# A Helical Minibinder for a DUF3658 Domain-Containing Protein

The target is a DUF3658 domain-containing protein from Bacillaceae, and the sequence used here may be one domain of it.

Target sequence: MIYEKQRGDQSPLTQQEREHYEKEWHSLTENKETLRIWRNGTVEGVPEEYFDDLIINRAKKLHGKRKTNEFFKSLRLIGDVLGQIHLDQYISDTFINYRLKKMIENGIFEMEGSLEAMRLYSVRLKQ

Starting minibinder, 65 residues: MSFREFFSEMRDEAYETEDLEVAREIVEAAFKYLKENADPELYEKEARFLERLAKVIIEYLEELQ

Backbone model:
Amino acid sequence: MIYEKQRGDQSPLTQQEREHYEKEWHSLTENKETLRIWRNGTVEGVPEEYFDDLIINRAKKLHGKRKTNEFFKSLRLIGDVLGQIHLDQYISDTFINYRLKKMIENGIFEMEGSLEAMRLYSVRLKQ
Amino acid sequence: MSFREFFSEMRDEAYETEDLEVAREIVEAAFKYLKENADPELYEKEARFLERLAKVIIEYLEELQ
């Protein structure tokens, strides 16, 4: 954060500096709804759904290990998914929870309990 | 052992315990291991990841108690 405290006797930004800041600002606003990931040494924007297939696949494994289609706590799945994500990715438990809620809305998972907090609900893949 | 394998094993061990205090000990041991063995360039990223994973596991076990 740069604070300007003079009466404006600072040199104006060069055209190149303005273009840099505008590009950086534009990139940040374009990524506000998309997930940022590391790939090949750069930060890339991907759709929010980028990890949805991973979440589904981990849920399938949990159902398979239990040999049932019983509900399991969301925290069990969220932690399992976090453990599969590459360490270069900054993905939070709250983001995975957000995606899980969206997949419930879309009929991919069923839920029981309350969606008010991660600790309050359980899920299972919808048949 | 790679750090991915380390975190996966820590996760599995902590989830499979039925004792919240044992899980806390597993998590504490994992942080100690990370501090002693991590590449200094990666430590902050790996520690942040471990913190998030541990939080979710501990909350899960708290809900089981």
């Amino acid at each position: 954060m740069i604070y300007e405290k003079q009466r404006g006797d600072q040199s104006p930004l060069t055209q190149q500096e303005r273009e840099h800041y505008e590009k950086e600002w534009h990139s940040l606003t374009e990524n506000k709804e998309t997930l940022r990931i590391w790939r090949n040494g750069t930060v890339e924007g991907v759709p929010e759904e980028y990890f949805d297939d991973l979440i589904i696949n981990r849920a399938k494994k949990l159902h398979g290990k239990r040999k049932t289609n019983e509900f399991f706590k969301s925290l069990r799945l969220i932690g399992d998914v976090l453990g599969q994500i590459h360490l270069d990715q900054y993905i939070s438990d709250t983001f995975i929870n957000y995606r899980l809620k969206k997949m419930i809305e879309n009929g991919i998972f069923e839920m029981e309990g309350s969606l008010e907090a991660m600790r309050l609900y359980s899920v299972r893949l919808k048949q | 052992m790679s750090f991915r394998e380390f975190f996966s094993e820590m996760r599995d061990e902590a989830y499979e315990t039925e004792d919240l205090e044992v899980a806390r000990e597993i998590v504490e041991a994992a942080f100690k291991y990370l501090k002693e063995n991590a590449d200094p360039e990666l430590y902050e990223k790996e520690a942040r990841f471990l913190e998030r994973l541990a939080k979710v596991i501990i909350e899960y076990l708290e809900e089981l108690q």

The site centres on a helical stretch of the target, from Leu75 to Gln84, and the following loop, which carries His86, Leu87 and Asp88. Its hydrophobic side chains and two exposed glycines, Gly79 and Gly83, lie among charged residues such as Lys73, Arg76, Asp80 and Asp93. The binder approaches with its first and third helices.

All structures and outcomes here come from a predictive model rather than measurement, so real binding may differ. Each mutant carries one edit and is compared with the working design, the best sequence up to that point.

## The rim and centre of the site

Glu16Ser, in the binder's first helix, greatly reduces predicted binding. Glu16 has no persistent contact with the target in the starting design, yet with serine the model cannot place the binder reliably. The contacts do not explain this, although losing a negative charge and introducing a weaker helix former could both matter.

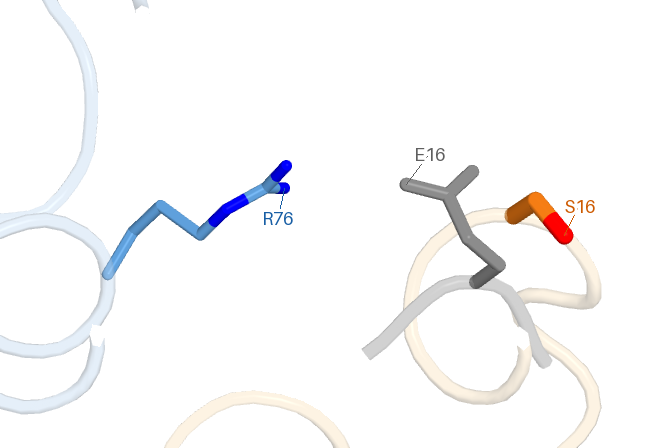
Glu16Ser near target Arg76, with the old side chain in gray, the new one in orange and target residues in blue. Here and below, any dashes link polar atoms that lie close in one sampled model; only those that persist from model to model count as bonds in the text.

Val56Leu, in the third helix, gives a better predicted binder. Valine touches target Leu75, Ile78, Gly79 and Asp93, and leucine keeps all but Leu75. Elsewhere, binder Arg4 gains a salt bridge to target Asp88 and binder Phe49 meets target His86, while binder Lys45 and Lys55 lose salt bridges and Arg11 loses a hydrogen bond. Leucine reaches farther than valine and suits a helix better, so it may sit more comfortably on this largely nonpolar patch. The edit joins the working design.

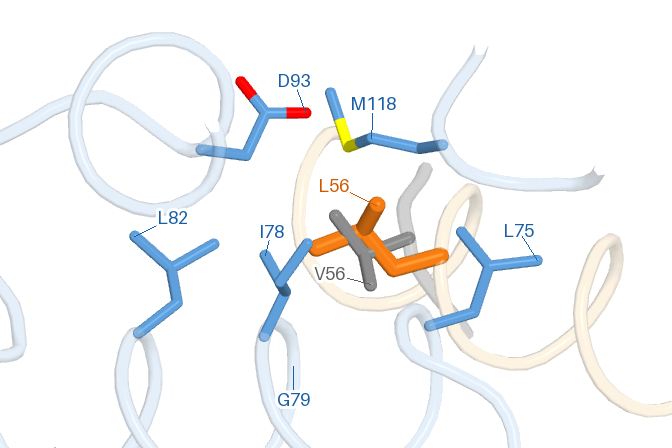
Val56Leu among target Leu75, Ile78, Gly79 and Asp93.

## The first and second helices

With Tyr15Phe, predicted binding is reduced. Both rings lie against target Arg76 and Gly79, but only tyrosine hydrogen-bonds to the backbone of target Leu75. The mutant also loses a salt bridge that the working design makes between binder Glu16 and target Lys65, along with the contact between binder Leu56 and target Gly79. The hydroxyl probably anchors the ring and helps align its neighbours, and Tyr15 stays.

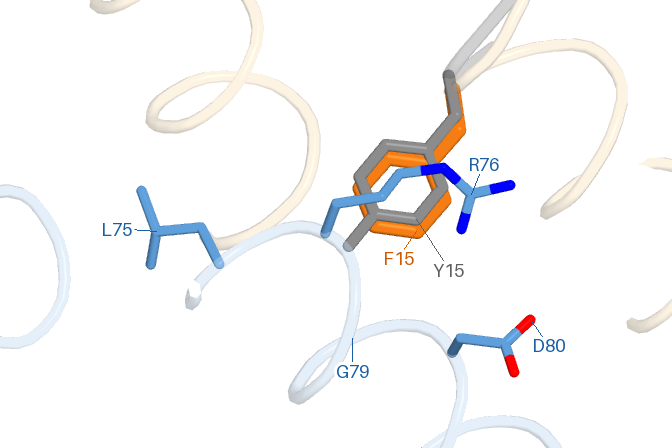
Tyr15Phe beside target Leu75, Arg76, Gly79 and Asp80.

Arg4Gln, near the start of the first helix, makes a much poorer predicted binder. Arginine hydrogen-bonds to the backbone of target Gln84, rests against His86 and forms a salt bridge with Asp88. The shorter, neutral glutamine makes only a hydrogen bond to the backbone of target Gly83. Binder Lys45 takes over the bridge to target Asp88, but binder Phe49 loses touch with target His86. A lone hydrogen bond seems inadequate here, so arginine is retained.

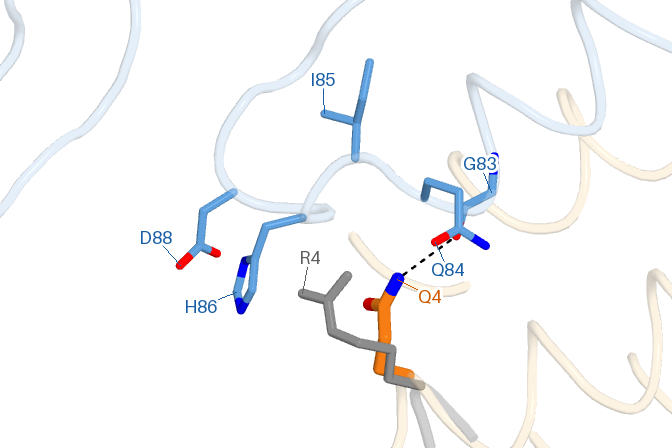
Arg4Gln with target Gly83, Gln84, His86 and Asp88.

Predicted binding falls with Leu34Ile, in the second helix, and the edit is dropped. Neither side chain makes a lasting contact with the target, yet binder Arg52 leaves target Ser92 and binder Glu63 loses a salt bridge to target Arg119. Isoleucine branches close to the backbone and may disturb how the binder's helices fit together, shifting the binding face indirectly.

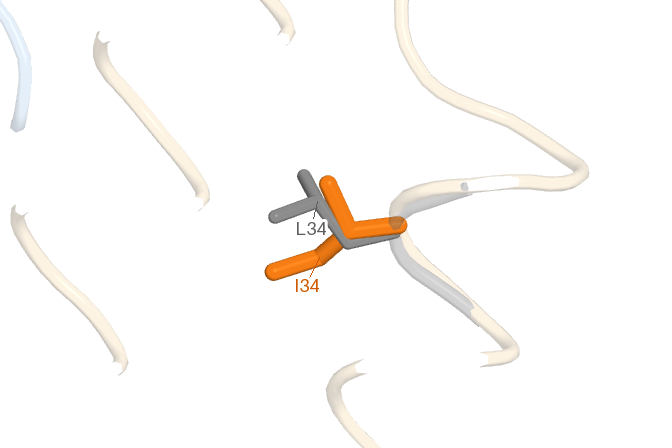
Leu34Ile, with the old binder laid onto the new pose and no target residue close enough to be drawn.

## The two ends of the third helix

Tyr60Trp sharply reduces predicted binding. Near the end of the third helix, tyrosine lies against target Lys73, Leu75 and Arg76, where its flat ring can cover both the leucine and the hydrocarbon stems of the basic residues. Tryptophan leaves the model without a dependable arrangement of the complex. Aromatic character alone is apparently insufficient, and the larger ring system may not fit.

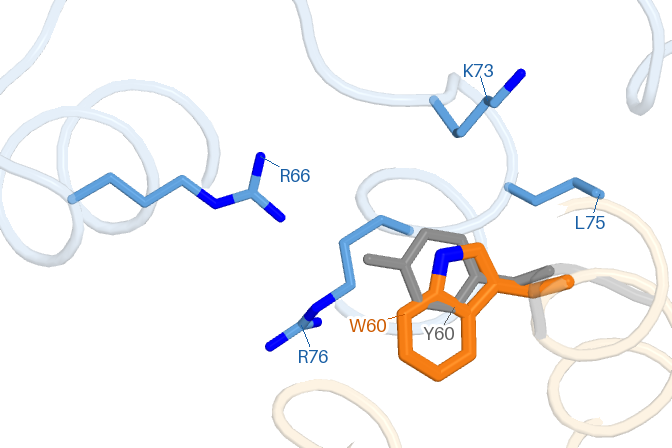
Tyr60Trp laid onto the earlier design's pose, with target Arg66, Lys73, Leu75 and Arg76.

Tyr60Arg is also a far poorer predicted binder. The model again fails to settle on a placement, so there are no new contacts to inspect. Arginine removes the ring and would bring a positive charge close to target Lys73 and Arg76, either of which could be costly. The working design keeps Tyr60.

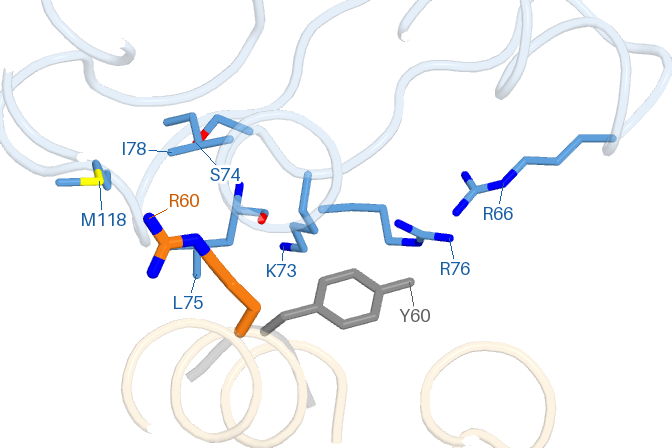
Tyr60Arg laid onto the earlier design's pose, near target Arg66, Lys73, Leu75 and Arg76.

Early in the same helix, Glu46Gln leaves predicted binding greatly reduced. Glutamate touches target Leu87, whereas the glutamine mutant has no trustworthy docked position. The two side chains are nearly the same size, which points to a role for the charge, but a contact with leucine does not reveal what that role would be.

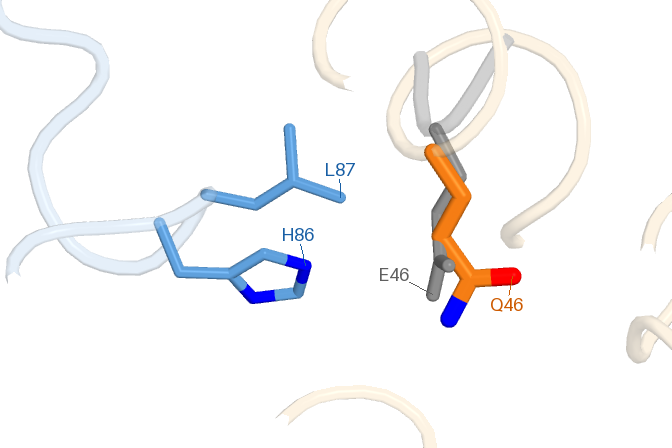
Glu46Gln laid onto the earlier design's pose, beside target His86 and Leu87.

Glu46Phe yields a poorer predicted binder, though the loss is smaller than with glutamine. Phenylalanine preserves the contact with target Leu87, and binder Phe49 gains one with target Gly83, but binder Arg4 loses its hydrogen bond to the backbone of target Gln84. A hydrophobic ring beside leucine may partly compensate for whatever the glutamate supplies. Glu46 remains.

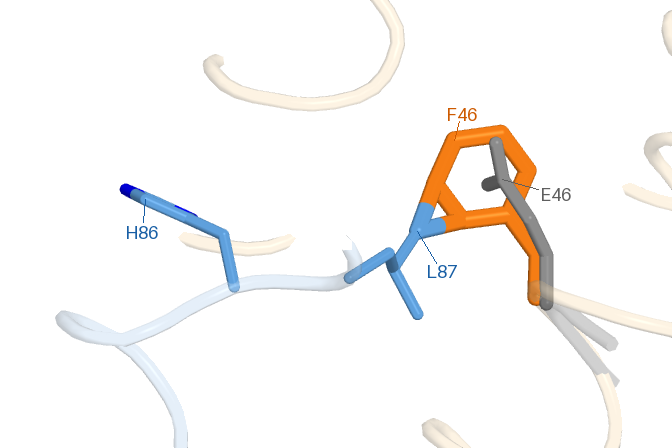
Glu46Phe next to target His86 and Leu87.

## Along the target helix

With Ser8Leu, in the first helix, predicted binding is greatly improved. Serine makes no sustained contact, while leucine reaches target Gln84. One turn along, binder Arg11 gives up its contact with target Gly83, settles against Asp80 and regains a hydrogen bond to that residue's backbone. Binder Arg4 loses its salt bridge to target Asp88. Leucine probably covers unused surface and may also steady the helix. The working design now carries Leu8 and Leu56.

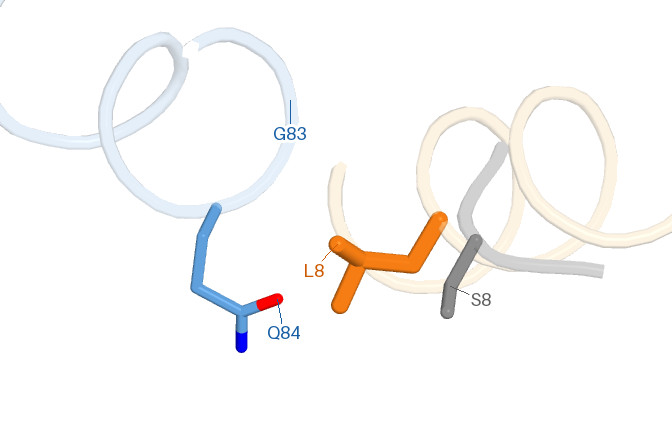
Ser8Leu facing target Gly83 and Gln84.

Leu56Met lowers predicted binding and is not kept. Methionine retains leucine's contacts with target Ile78, Gly79 and Asp93 and extends to Leu75 and Met118, while binder Leu8 picks up target Gly83. Touching more residues does not ensure a better fit. The flexible methionine may fill this space less snugly than leucine does.

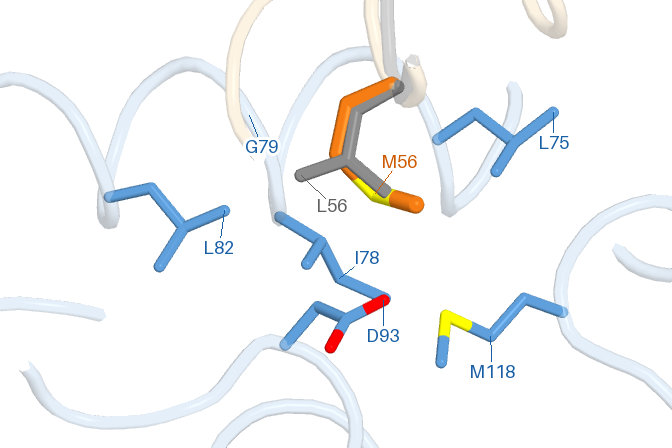
Leu56Met, with the old binder laid onto the new pose, among target Leu75, Ile78, Gly79, Asp93 and Met118.

Arg4His leaves predicted binding essentially unchanged. In the current working design, arginine only grazes target Gln84. Histidine hydrogen-bonds to the backbone of target Gly83 and lies against His86. As with glutamine, binder Lys45 gains a bridge to target Asp88 and binder Phe49 leaves target His86. Combining a hydrogen bond with ring contact may be what makes histidine acceptable, although glutamine was tested before Leu8 was present. With no clear gain, Arg4 stays.

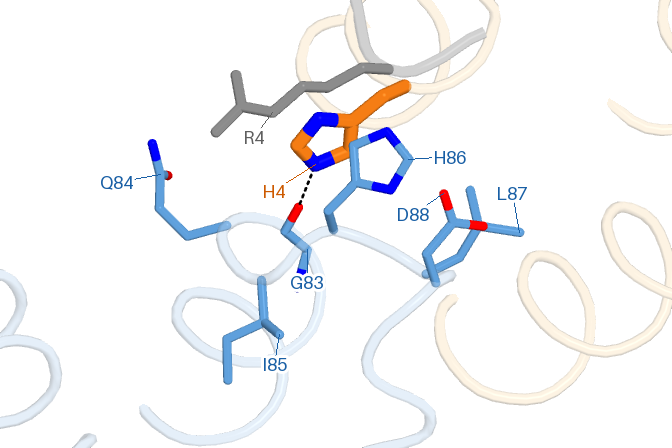
Arg4His near target Gly83, Gln84, His86 and Asp88.

Leu56Lys produces a much poorer predicted binder. Leucine's contacts with target Ile78, Gly79 and Asp93 give way to a complex the model cannot define with confidence. Lysine could in principle pair with Asp93, but placing a charge against the neighbouring nonpolar surface probably costs more than such a pair would return.

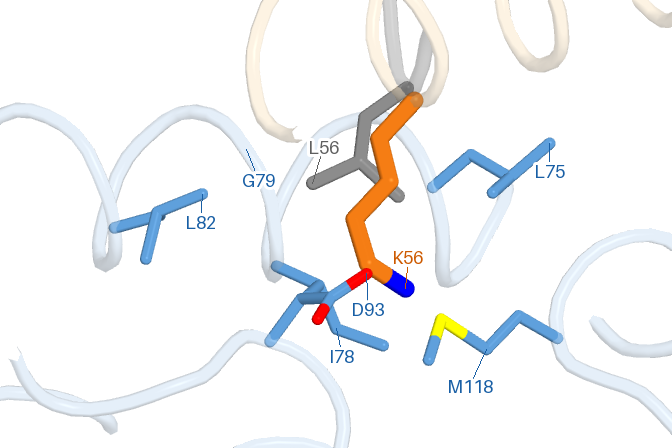
Leu56Lys laid onto the earlier design's pose, with target Leu75, Ile78, Gly79 and Asp93.

## The edges of the interface

Predicted binding drops steeply with Arg4Leu. In place of arginine's glancing contact with target Gln84, leucine leans on target His86 without forming a hydrogen bond. New contacts from binder Leu8 to target Gly83 and from binder Glu63 to target Lys73 do not rescue it. Taken with glutamine and histidine, this suggests that the position needs both polar character and a broad surface, though arginine's sparse contacts here leave the explanation uncertain.

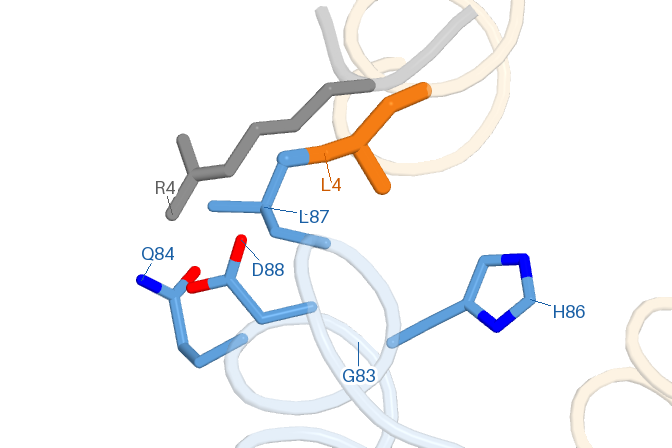
Arg4Leu beside target Gln84, His86, Leu87 and Asp88.

For Tyr60Asp, predicted binding is greatly reduced. In this working design, tyrosine hydrogen-bonds to target Arg66 as well as touching Lys73, Leu75 and Arg76. Aspartate might seem to complement those basic residues, but no reliable complex emerges. Since larger, positive and negative replacements all fare badly, tyrosine's particular shape and hydroxyl appear to matter more than charge.

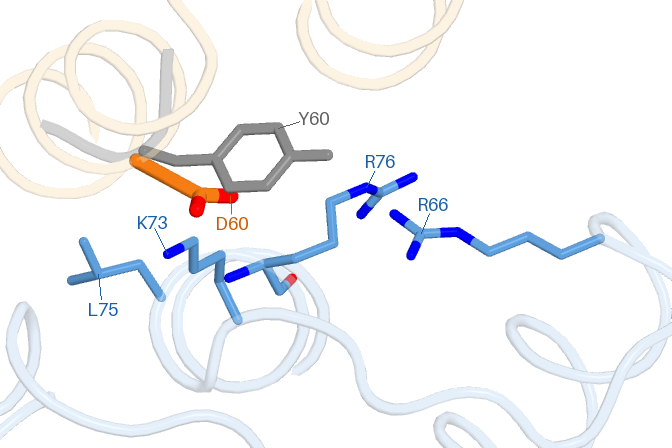
Tyr60Asp laid onto the earlier design's pose, near target Arg66, Lys73, Leu75 and Arg76.

Glu63Arg, near the binder's C terminus, gives a far poorer predicted binder. Glutamate lies against target Arg119 and formed a salt bridge with it in an earlier working design. With the charge reversed, the binder's position becomes uncertain. Repulsion from target Arg119 and nearby Lys73 is a likely cause, and Glu63 is retained.

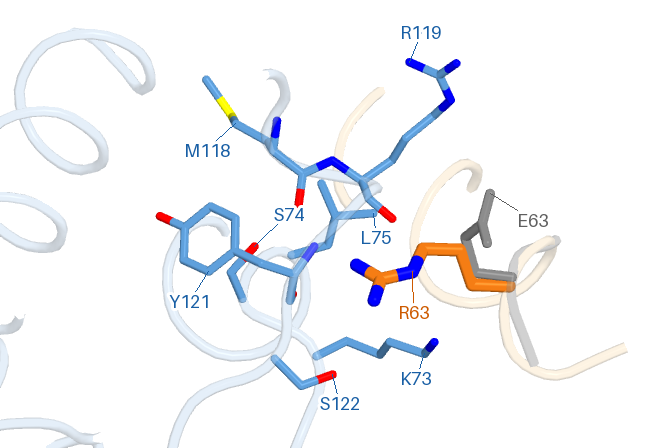
Glu63Arg laid onto the earlier design's pose, with target Lys73, Met118 and Arg119.

## The middle of the third helix

Predicted binding is about the same with Arg52Asn. Arginine forms a salt bridge with target Asp93, while asparagine hydrogen-bonds to that residue and touches target Leu82. The new interactions seem to offset the lost one, suggesting that a positive charge is dispensable here. The working design keeps arginine.

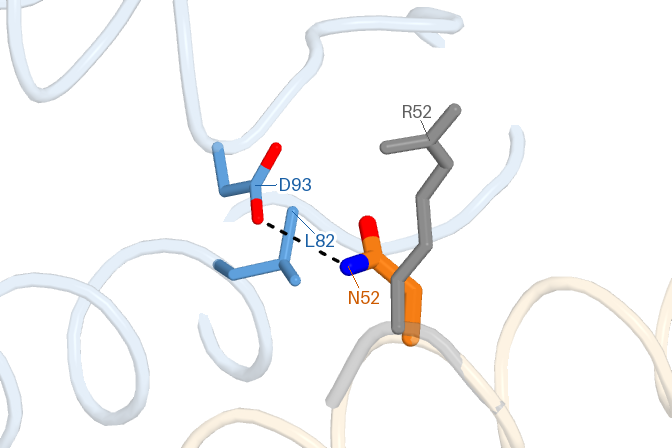
Arg52Asn with target Leu82 and Asp93.

Leu53Met markedly reduces predicted binding and is discarded. Both side chains touch target Gly79 and Leu82, so the differences lie elsewhere. Binder Leu8 shifts from target Gln84 to Gly83, binder Arg52 loses its bridge to target Asp93, and binder Leu56 leaves target Gly79, while binder Leu64 gains target Lys73. Glycine lets a partner come very close to the backbone, so a small change of shape here may displace the whole binder.

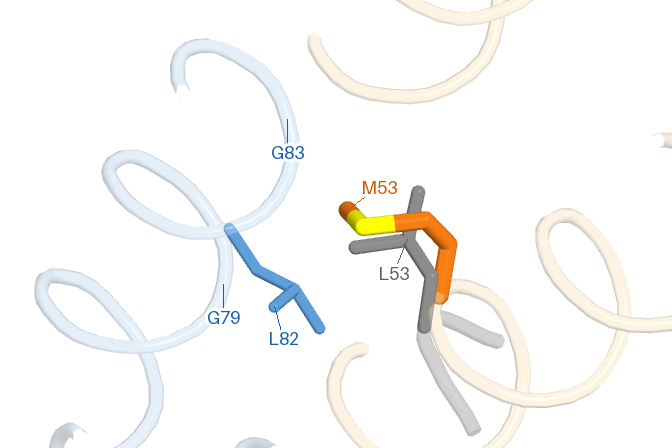
Leu53Met against target Gly79, Leu82 and Gly83.

With Phe49Asn, predicted binding is improved. Phenylalanine rests against target Leu82 and His86. Asparagine instead touches target Leu87 and hydrogen-bonds to the backbone of Leu87 and Gln89. Binder Lys45 now lies against target Asp88 and bonds to its backbone. These gains apparently outweigh the loss of the bridge from binder Arg52 to target Asp93 and the approach of binder Glu46 to the like-charged target Asp88. Loops often expose unpaired backbone groups, which a small amide can satisfy and a phenyl ring cannot. The edit is carried forward.

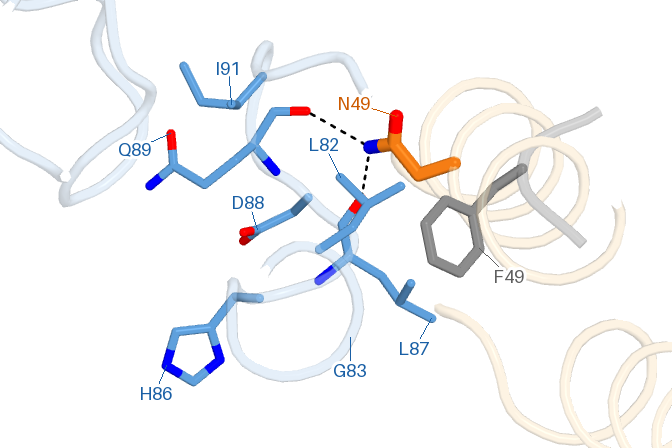
Phe49Asn beside target Leu82, His86, Leu87, Asp88 and Gln89.

## The resulting complex

The best design combines Ser8Leu, Phe49Asn and Val56Leu. Its predicted binding is greatly improved over the starting design, and its interface is modelled with confidence.

Final sequence: MSFREFFLEMRDEAYETEDLEVAREIVEAAFKYLKENADPELYEKEARNLERLAKLIIEYLEELQ

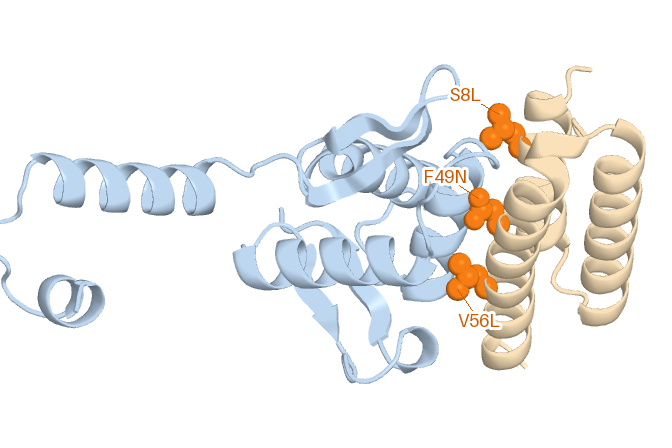
The whole final complex, with the target in pale blue, the binder in pale orange and the side chains that differ from the start as orange spheres.

## What this target wants from a binder

Along the target helix, the predictions favour leucines: binder Leu8 against target Gln84, Leu53 over target Gly79 and Gly83, and Leu56 beside target Ile78. Binder Tyr15 and Tyr60 both meet target Arg76, and Tyr15 adds a hydrogen bond to the backbone of target Leu75. Binder Phe7 covers target Leu87 and binder Arg11 pairs with target Asp80, though neither position was varied.

At the target loop, the predictions favour polar groups that reach the backbone, as binder Asn49 and Lys45 do. Binder position 4 accepts arginine or histidine, and position 52 arginine or asparagine, in the designs where these were compared. Glutamate is preferred at binder positions 16 and 63, facing target Lys65 and Arg119, and at position 46 for reasons that remain unclear.

The predictions argue against methionine at binder positions 53 and 56, positive charge at 56 or 63, glutamine or leucine at 4, removal of the Tyr15 hydroxyl, and every tested replacement of Tyr60. Even away from the interface, leucine is favoured over isoleucine at binder position 34, so the helix behind the binding face also deserves care.